# Fitting a nanobody to a helix-turn-helix regulator

How do you grip a surface where oily side chains, acids and bases lie side by side? Covering a greasy patch usually pays, but stripping water from the charge next door costs energy unless the binder supplies a partner. That is the problem posed by our target, a helix-turn-helix transcriptional regulator from Clostridia.

Target sequence: MYFYRIKELRKIRSLTQDEIATYLNISQNTYSNYENDVRKIPLPILIKLSRFYHVNLEYLLGLTDYSEPLPPE

Starting nanobody: QVQLQESGGGLVQAGGSLRLSCAASGNISSFFRLGWYRQAPGKEREFVASILLGTTLAYADSVKGRFTISRDNAKNTVYLQMNSLKPEDTAVYYCAVGVRNRYNPLAVDEYWGQGTQVTVSS

This is the structural model for those sequences.
């Protein structure tokens, strides 16, 4: 499943792949492979991205247009 | 809304050092991104260094090990320490910050300084 919002969110915020990769503590090449669907993104990386972008996980995955984070417990 | 003012540029010989400063009118501790960018004549603007979410320091490959980004939250100032300067570092350096948009939480508003010239002679 291609998670197109990951690239869109990065571009909307004018972030480089180097910047996101640094945040995720992975190489830029590994991040590029995830963003371009060359390798499947691990769930922990998806969770870190949802927190980085301050969006709920289902929005990040393209399953909803509702972007607000879920309320805390 | 955020105003940025760069300083510290100038002419320096290859191998030399400069420290750029960027004074912000907002509370930089809350900004999504604090960054430095540069543009050489006839080239596209390129990323140099940034602080993400106050803790993550990112650098372009061309400056790693030579440049250090830092900040002083009390002074609302972002710094770029540039060491071992090369002629190819010659550019206009821009400070930019990203602030989350309060009306659209998906968006980040970018604010840019006017730029400061750095010239590295051989």
């Amino acid at each position: 499943m291609y998670f197109y919002r990951i690239k869109e969110l990065r571009k909307i915020r004018s972030l480089t792949q180097d910047e996101i990769a640094t945040y995720l503590n992975i190489s830029q090449n590994t991040y590029s492979n995830y963003e371009n669907d060359v390798r499947k993104i691990p769930l922990p990386i998806l969770i870190k991205l949802s927190r980085f972008y301050h969006v709920n996980l289902e929005y990040l995955l393209g399953l909803t247009d509702y972007s607000e984070p879920l309320p805390p417990e | 809304q955020v105003q940025l003012q760069e300083s510290g540029g100038g002419l320096v010989q290859a191998g030399g050092s400069l420290r750029l400063s960027c004074a912000a009118s907002g509370n930089i501790s809350s900004f999504f991104r604090l960054g430095w960018y540069r543009q050489a004549p006839g080239k596209e603007r390129e990323f140099v260094a940034s602080i993400l979410l106050g803790t993550t320091l990112a650098y372009a490959d061309s400056v790693k090990g030579r440049f250090t980004i830092s900040r002083d939250n009390a002074k609302n100032t972002v710094y770029l320490q540039m060491n071992s300067l090369k002629p190819e570092d010659t550019a206009v350096y821009y400070c930019a910050v990203g602030v989350r948009n309060r009306y659209n939480p998906l968006a980040v508003d970018e604010y840019w300084g006017q730029g400061t010239q750095v010239t590295v002679s051989s």

Every structure and binding outcome here is computed rather than measured. Numbering runs sequentially along each chain, without an antibody scheme. Each round mutates the baseline, the best design so far.

## Round 1: L57→F and R100→F

Problem: Does the binder attach better with L57→F in CDR2 and R100→F in CDR3?

Solution: Yes, it is predicted to, and the pair becomes the baseline. The starting nanobody cannot be placed reliably, whereas now F57 grazes target T22 and F100 grazes target R13. Removing a positive charge near that arginine may help, but neither mutation can be credited alone.

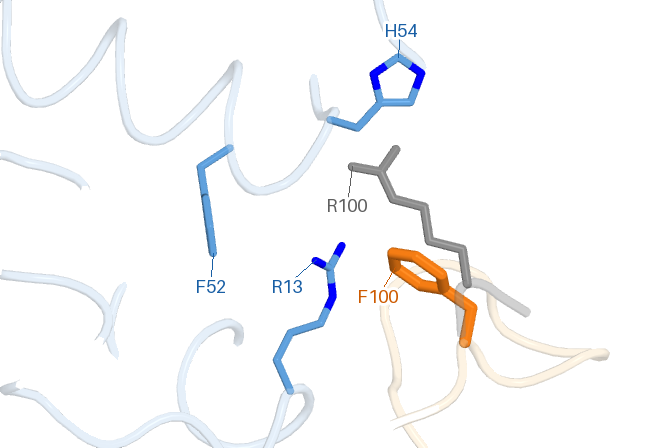
R100→F, with the old side chain gray, the new one orange, and target R13, F52 and H54 blue. Dashes in these pictures mark polar contacts in a single prediction; a bond that most other predictions lack is treated as absent in the text.

## Round 2: L53→G

Problem: Would we regret ordering L53→G in CDR2?

Solution: Not really; predicted binding is about the same, and the baseline stays. Leucine rests against target F52, while glycine makes no lasting contact, and binder F100 settles against target R13. The leucine's contact appears dispensable.

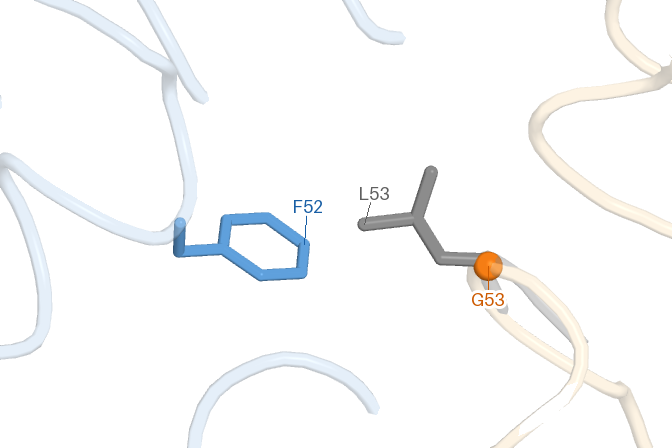
L53→G beside target F52.

## Round 3: R33→L

Problem: Does R33→L in CDR1 reduce affinity?

Solution: Yes, predicted affinity falls sharply, so arginine stays. It forms a salt bridge with target E19 and a hydrogen bond to the backbone of target S14. Leucine's side chain can do neither, which probably explains why this variant has no dependable placement.

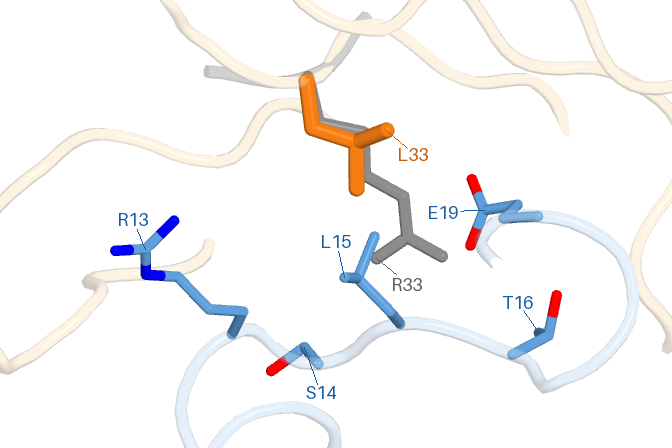
R33→L laid onto the earlier design's pose, with target R13, S14, L15, T16 and E19.

## Round 4: F57→L and E110→Y

Problem: Is attachment better after F57→L in CDR2 and E110→Y in CDR3?

Solution: No, it is predicted to be far weaker, and both are dropped. In the baseline, F57 brushes target T22 and E110 lies against target S14; afterwards, the binder's position is uncertain. The lost ring, the bulky new tyrosine or both could be responsible.

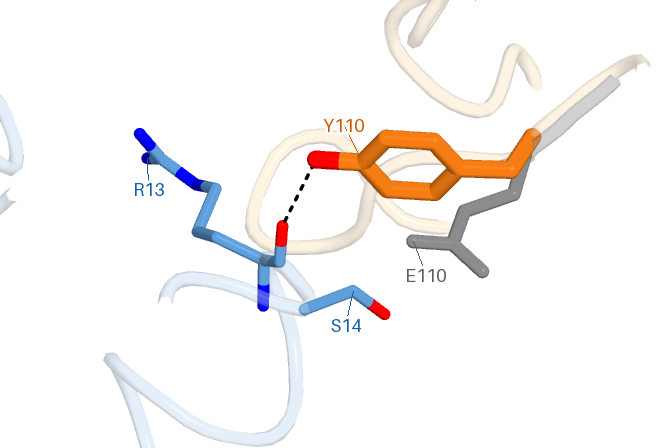
E110→Y near target R13 and S14.

## Round 5: R33→K

Problem: Is R33→K in CDR1 a mutation we would regret?

Solution: No, it improves predicted binding and joins the baseline. Like arginine, lysine pairs with target E19 and hydrogen-bonds to the backbone of target S14. Given leucine's result, positive charge seems important here. The slimmer lysine may fit more easily, though the unchanged contacts do not explain the gain.

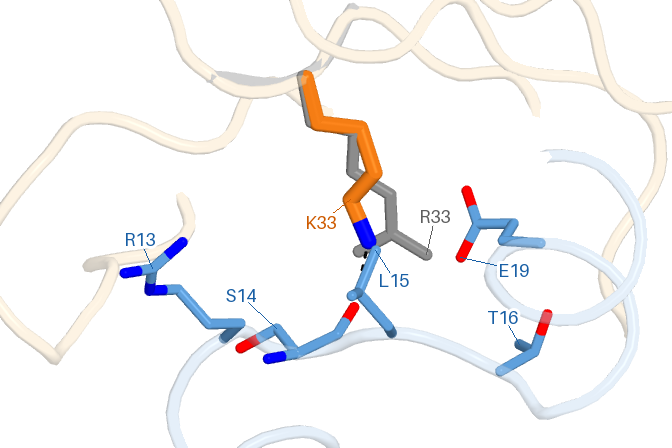
R33→K among target R13, S14, L15, T16 and E19.

## Round 6: L52→F and A58→V

Problem: Do L52→F and A58→V, both in CDR2, lower affinity?

Solution: Yes, computed affinity drops, and the baseline stands. The new phenylalanine keeps leucine's contacts with target L15, E19 and F52 and adds Y23. Valine adds target D18 to alanine's E19 and T22.

Other contacts form too, but binder F32, T56 and L106 lose their packing against target R13, Y23 and S67, respectively. Extra bulk in one place may unseat other parts of the interface.

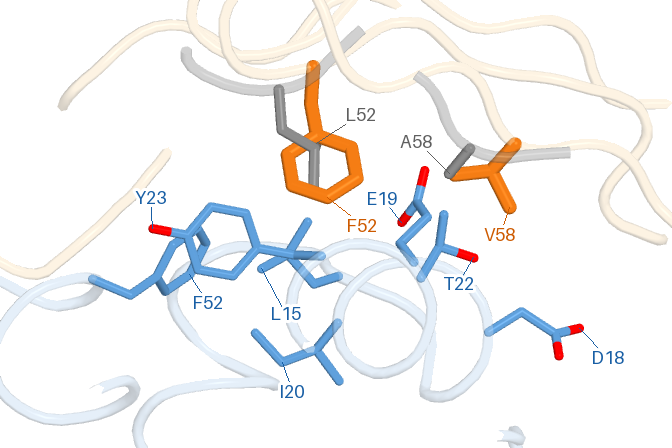
L52→F and A58→V with target residues including L15, D18, E19, T22, Y23 and F52.

## Round 7: L53→N and F100→R

Problem: Does the nanobody hold on better with L53→N in CDR2 and F100→R in CDR3?

Solution: No, its modelled hold is much weaker, and neither is kept. Asparagine only skims target F52, where leucine packs, and arginine loses phenylalanine's light touch on target R13. Hydrogen bonds appear elsewhere, but packing against target T16 and T22 is lost. Since position 53 tolerates glycine, suspicion falls on returning a positive charge near target R13, although this round cannot separate the two.

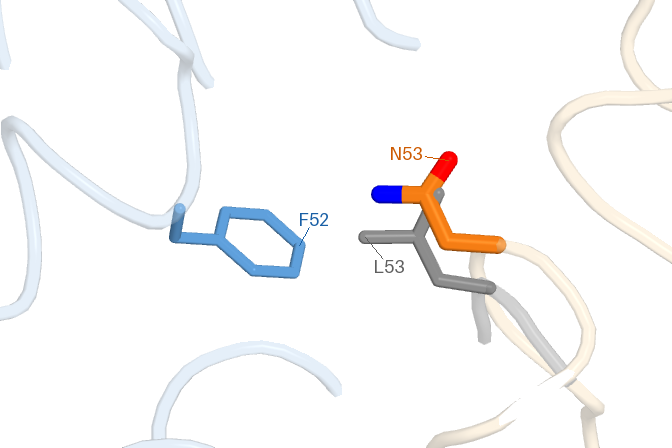
L53→N beside target F52.

## Round 8: F32→Q and T56→Y

Problem: Would we be sorry to order F32→Q in CDR1 with T56→Y in CDR2?

Solution: Probably; predicted binding gets far worse, so the baseline remains. Binder F32 lies against target R13, L15 and F52, whereas glutamine finds no stable partner. Tyrosine retains threonine's contacts with target T22 and Y23, but the binder shifts, and its L106 loses a backbone hydrogen bond to target R13 and packing against target Y59. Losing the F32 ring is a plausible cause, though tyrosine's size may contribute.

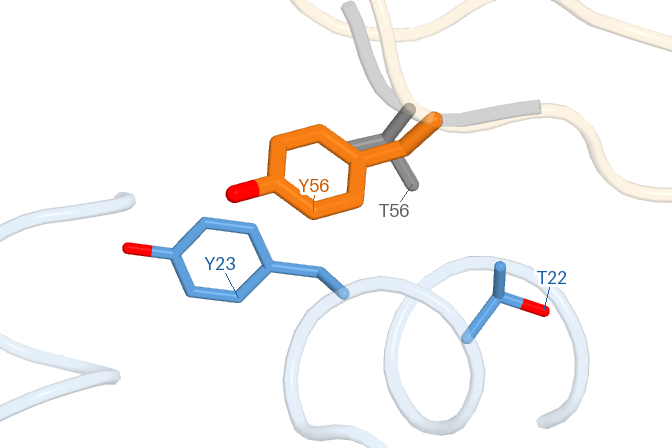
T56→Y beside target T22 and Y23.

## Round 9: E110→D

Problem: Does E110→D in CDR3 cost affinity?

Solution: No, predicted affinity stays about level, and the baseline keeps glutamate. The shorter acid replaces packing against target S14 with a hydrogen bond to it, apparently an even trade.

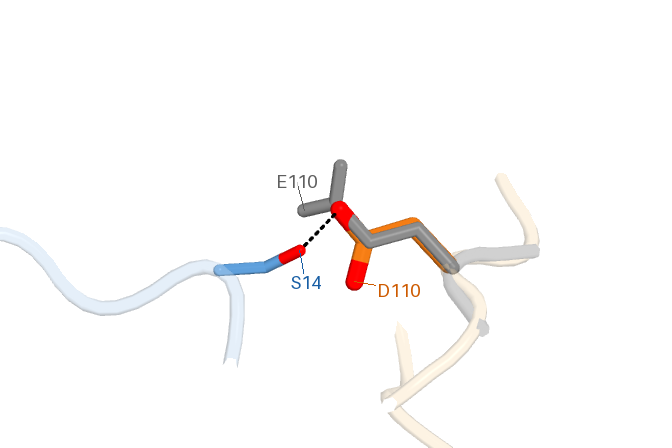
E110→D beside target S14.

## Round 10: F57→T

Problem: Does the binder attach better after F57→T in CDR2?

Solution: No, it is predicted to attach far less well, so F57 stays. Both side chains merely graze target T22, although neighbouring binder T56 now loses its packing there. These contacts hardly explain so large a drop. Perhaps the ring supports the shape of CDR2.

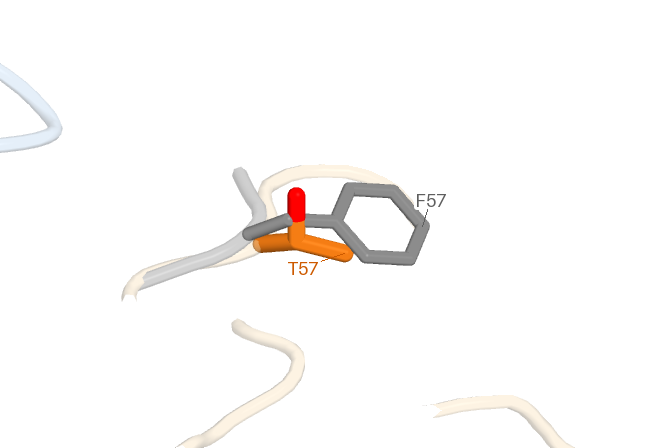
F57→T, with no target residue close enough to be drawn.

## Round 11: S50→D and A58→V

Problem: Would we regret S50→D and A58→V in CDR2?

Solution: Probably; computed binding worsens, and the pair is set aside. Serine hydrogen-bonds to target E19, whereas aspartate brings a negative charge up to that acid. Valine keeps alanine's contact with target T22 but loses E19, and binder F47 leaves target T16. Repulsion between the acids is the likeliest explanation, though it is not tested alone.

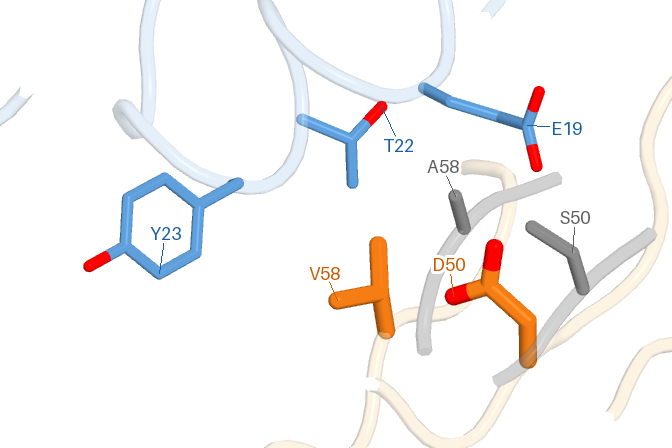
S50→D and A58→V near target E19, T22 and Y23.

## Round 12: A58→V and G98→A

Problem: Do A58→V in CDR2 and G98→A in CDR3 reduce affinity?

Solution: No, they raise predicted affinity, and both enter the baseline. Valine sits against target E19 and T22 as alanine does, position 98 has no persistent target contact either way, and binder F47 loses target D18. The contacts leave the gain unexplained. Valine may fill space better, or A98 may stiffen CDR3. Either way, a mutation from two losing pairs can still belong to a winning one.

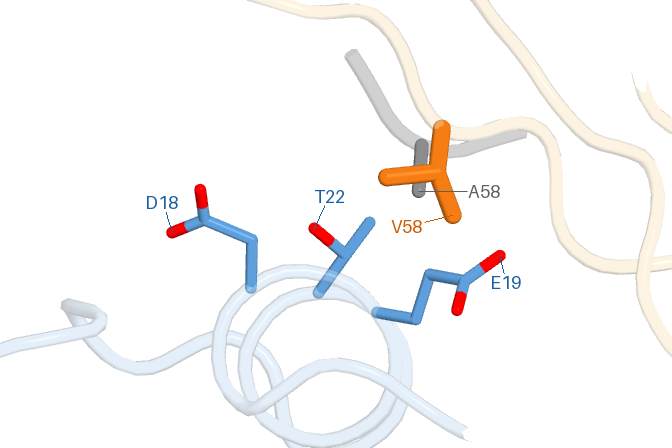
A58→V beside target D18, E19 and T22.

## Round 13: F32→A and F100→N

Problem: Is the grip better with F32→A in CDR1 and F100→N in CDR3?

Solution: No, it is predicted to be far poorer, and both rings stay. Alanine gives up packing against target R13, L15 and F52 for a faint touch on R13. Asparagine swaps packing on that arginine for a hydrogen bond, and the backbones of binder P105 and A107 bond to it too. These polar contacts, which compete with water, apparently cannot replace the aromatic packing.

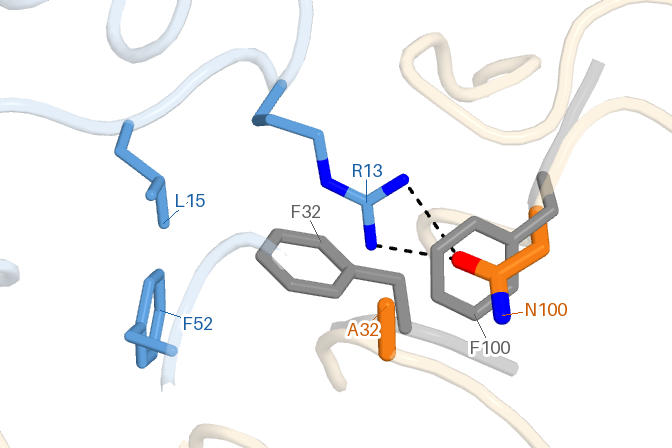
F32→A and F100→N with target R13, L15 and F52.

## Round 14: E110→S

Problem: Is E110→S in CDR3 an order we would regret?

Solution: Not really; expected binding is essentially unchanged, and the baseline stays. Glutamate packs against target S14, while serine scarcely reaches it. Negative charge seems unnecessary at this position.

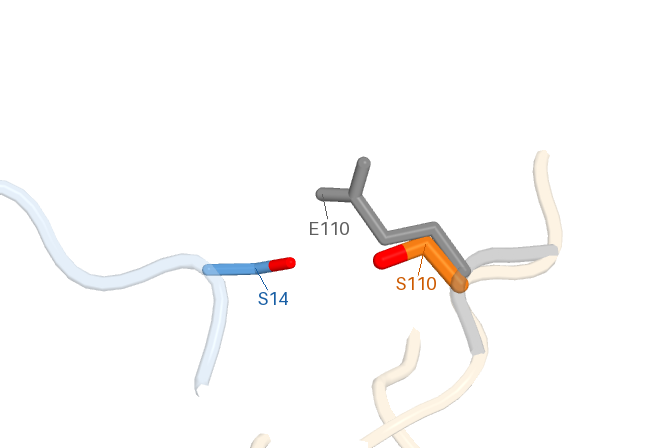
E110→S beside target S14.

## Round 15: L52→V and L53→G

Problem: Does affinity fall with L52→V and L53→G in CDR2?

Solution: No, modelled affinity rises, making this the baseline. Valine preserves leucine's contacts with target L15, E19 and F52, while glycine lets go of target F52. Binder V58 now reaches target D18, and binder E110 hydrogen-bonds to target S14. Because L53→G alone is neutral on an earlier baseline, valine or the combination probably helps, perhaps by letting the loop sit closer.

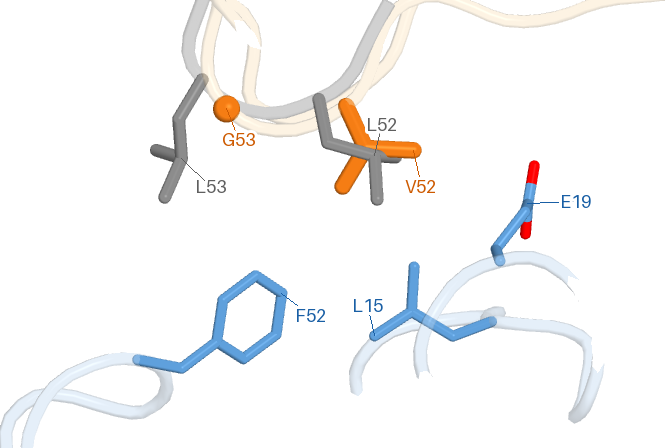
L52→V and L53→G with target L15, E19 and F52.

## Round 16: P105→R and L106→Y

Problem: Does the binder attach better after P105→R and L106→Y in CDR3?

Solution: No, predicted attachment is much worse, and neither is adopted. Proline just brushes target R13, whereas arginine hydrogen-bonds to the backbone of target H54 and forms a salt bridge with target E68. Tyrosine keeps the backbone bond to target R13 but trades leucine's packing on target L9 and Y59 for I12, V55 and S67, also hydrogen-bonding to S67.

The new contacts look attractive and do not explain the fall. Proline's rigidity or leucine's hydrophobic fit may be worth more.

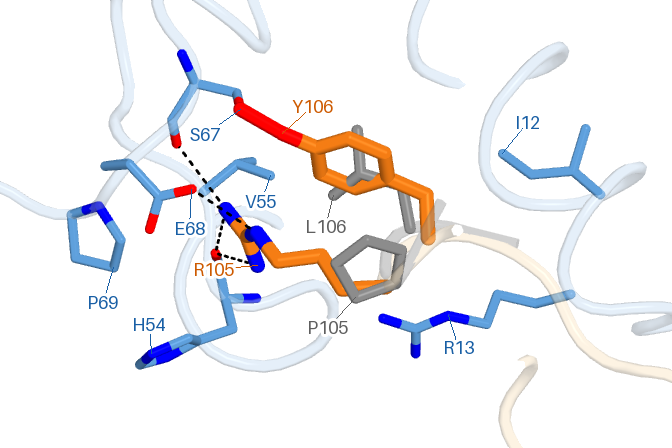
P105→R and L106→Y with target residues including I12, R13, H54, V55, S67 and E68.

## Round 17: V52→L and V108→T

Problem: Would we regret V52→L in CDR2 with V108→T in CDR3?

Solution: Probably; predicted binding drops steeply, so both valines stay. Leucine touches the same target residues as V52. V108 packs against target R13 and bonds backbone to backbone with target I12; threonine hydrogen-bonds to both but loses the packing. Despite gains elsewhere, binder F32 leaves target L15 and F52, and binder L106 leaves target L9. Added bulk at 52 or polarity at 108 may disturb these hydrophobic contacts.

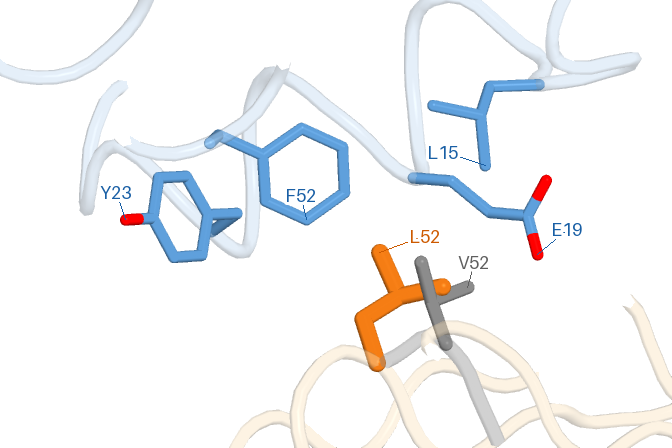
V52→L with target L15, E19, Y23 and F52.

## Round 18: K33→R and V108→S

Problem: Do K33→R in CDR1 and V108→S in CDR3 reduce affinity?

Solution: Yes, computed affinity falls greatly, and the baseline holds. There, K33 engages target S14 and E19, and V108 engages target I12 and R13; the variant cannot be positioned with confidence. Arginine is compatible with a defined interface in an earlier baseline, so serine or the combination is the stronger suspect.

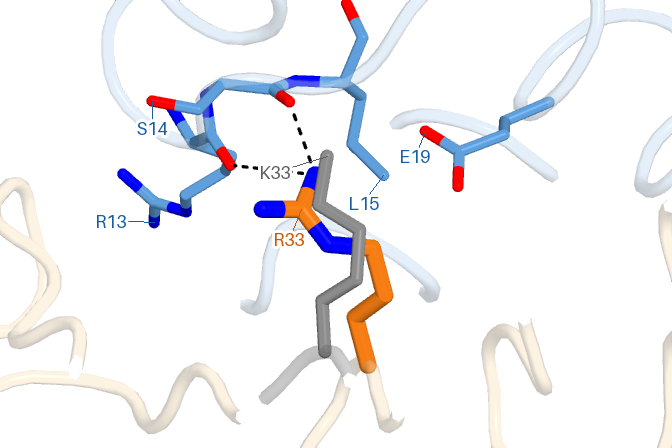
K33→R with target R13, S14, L15 and E19.

## The resulting design

The best design is the baseline from round 15, predicted to bind far better than the start and with a confidently modelled interface. It carries R33→K, L52→V, L53→G, L57→F, A58→V, G98→A and R100→F.

Final nanobody: QVQLQESGGGLVQAGGSLRLSCAASGNISSFFKLGWYRQAPGKEREFVASIVGGTTFVYADSVKGRFTISRDNAKNTVYLQMNSLKPEDTAVYYCAVAVFNRYNPLAVDEYWGQGTQVTVSS

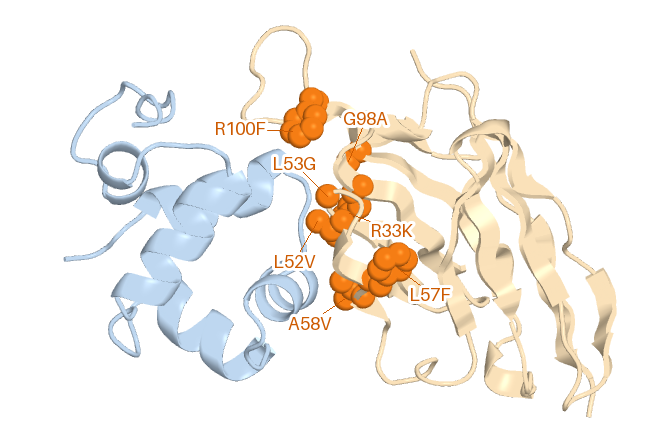
The whole final complex, with the target pale blue, the binder pale orange and side chains that differ from the start as orange spheres.

## What does this target want?

The predictions favor complementary partners for target E19: a lysine at binder position 33, which also reaches the backbone of target S14, and a neutral hydrogen-bond donor, serine, at 50. Around them they favor hydrophobic packing. Binder F32 covers target R13, L15 and F52, binder F100 rests on target R13, and compact valines at 52 and 58 join binder F47 and T56 along the target's surface around E19 and T22.

In CDR3, they favor keeping P105, L106 against target L9 and Y59, and V108 against target R13, with backbone hydrogen bonds to target I12 and R13. Binder F57 matters despite minimal contact, whereas 53 needs no side chain and 110 accepts glutamate, aspartate or serine.

The clearest things to avoid in the binder are losing the charge at 33 and losing the ring at 57. Paired mutations also argue, less directly, against an acid at 50, extra bulk at 52, arginine at 100, and small or polar replacements at 32 and 108. Above all, the predictions discourage trading well-fitted hydrophobic packing for additional hydrogen bonds.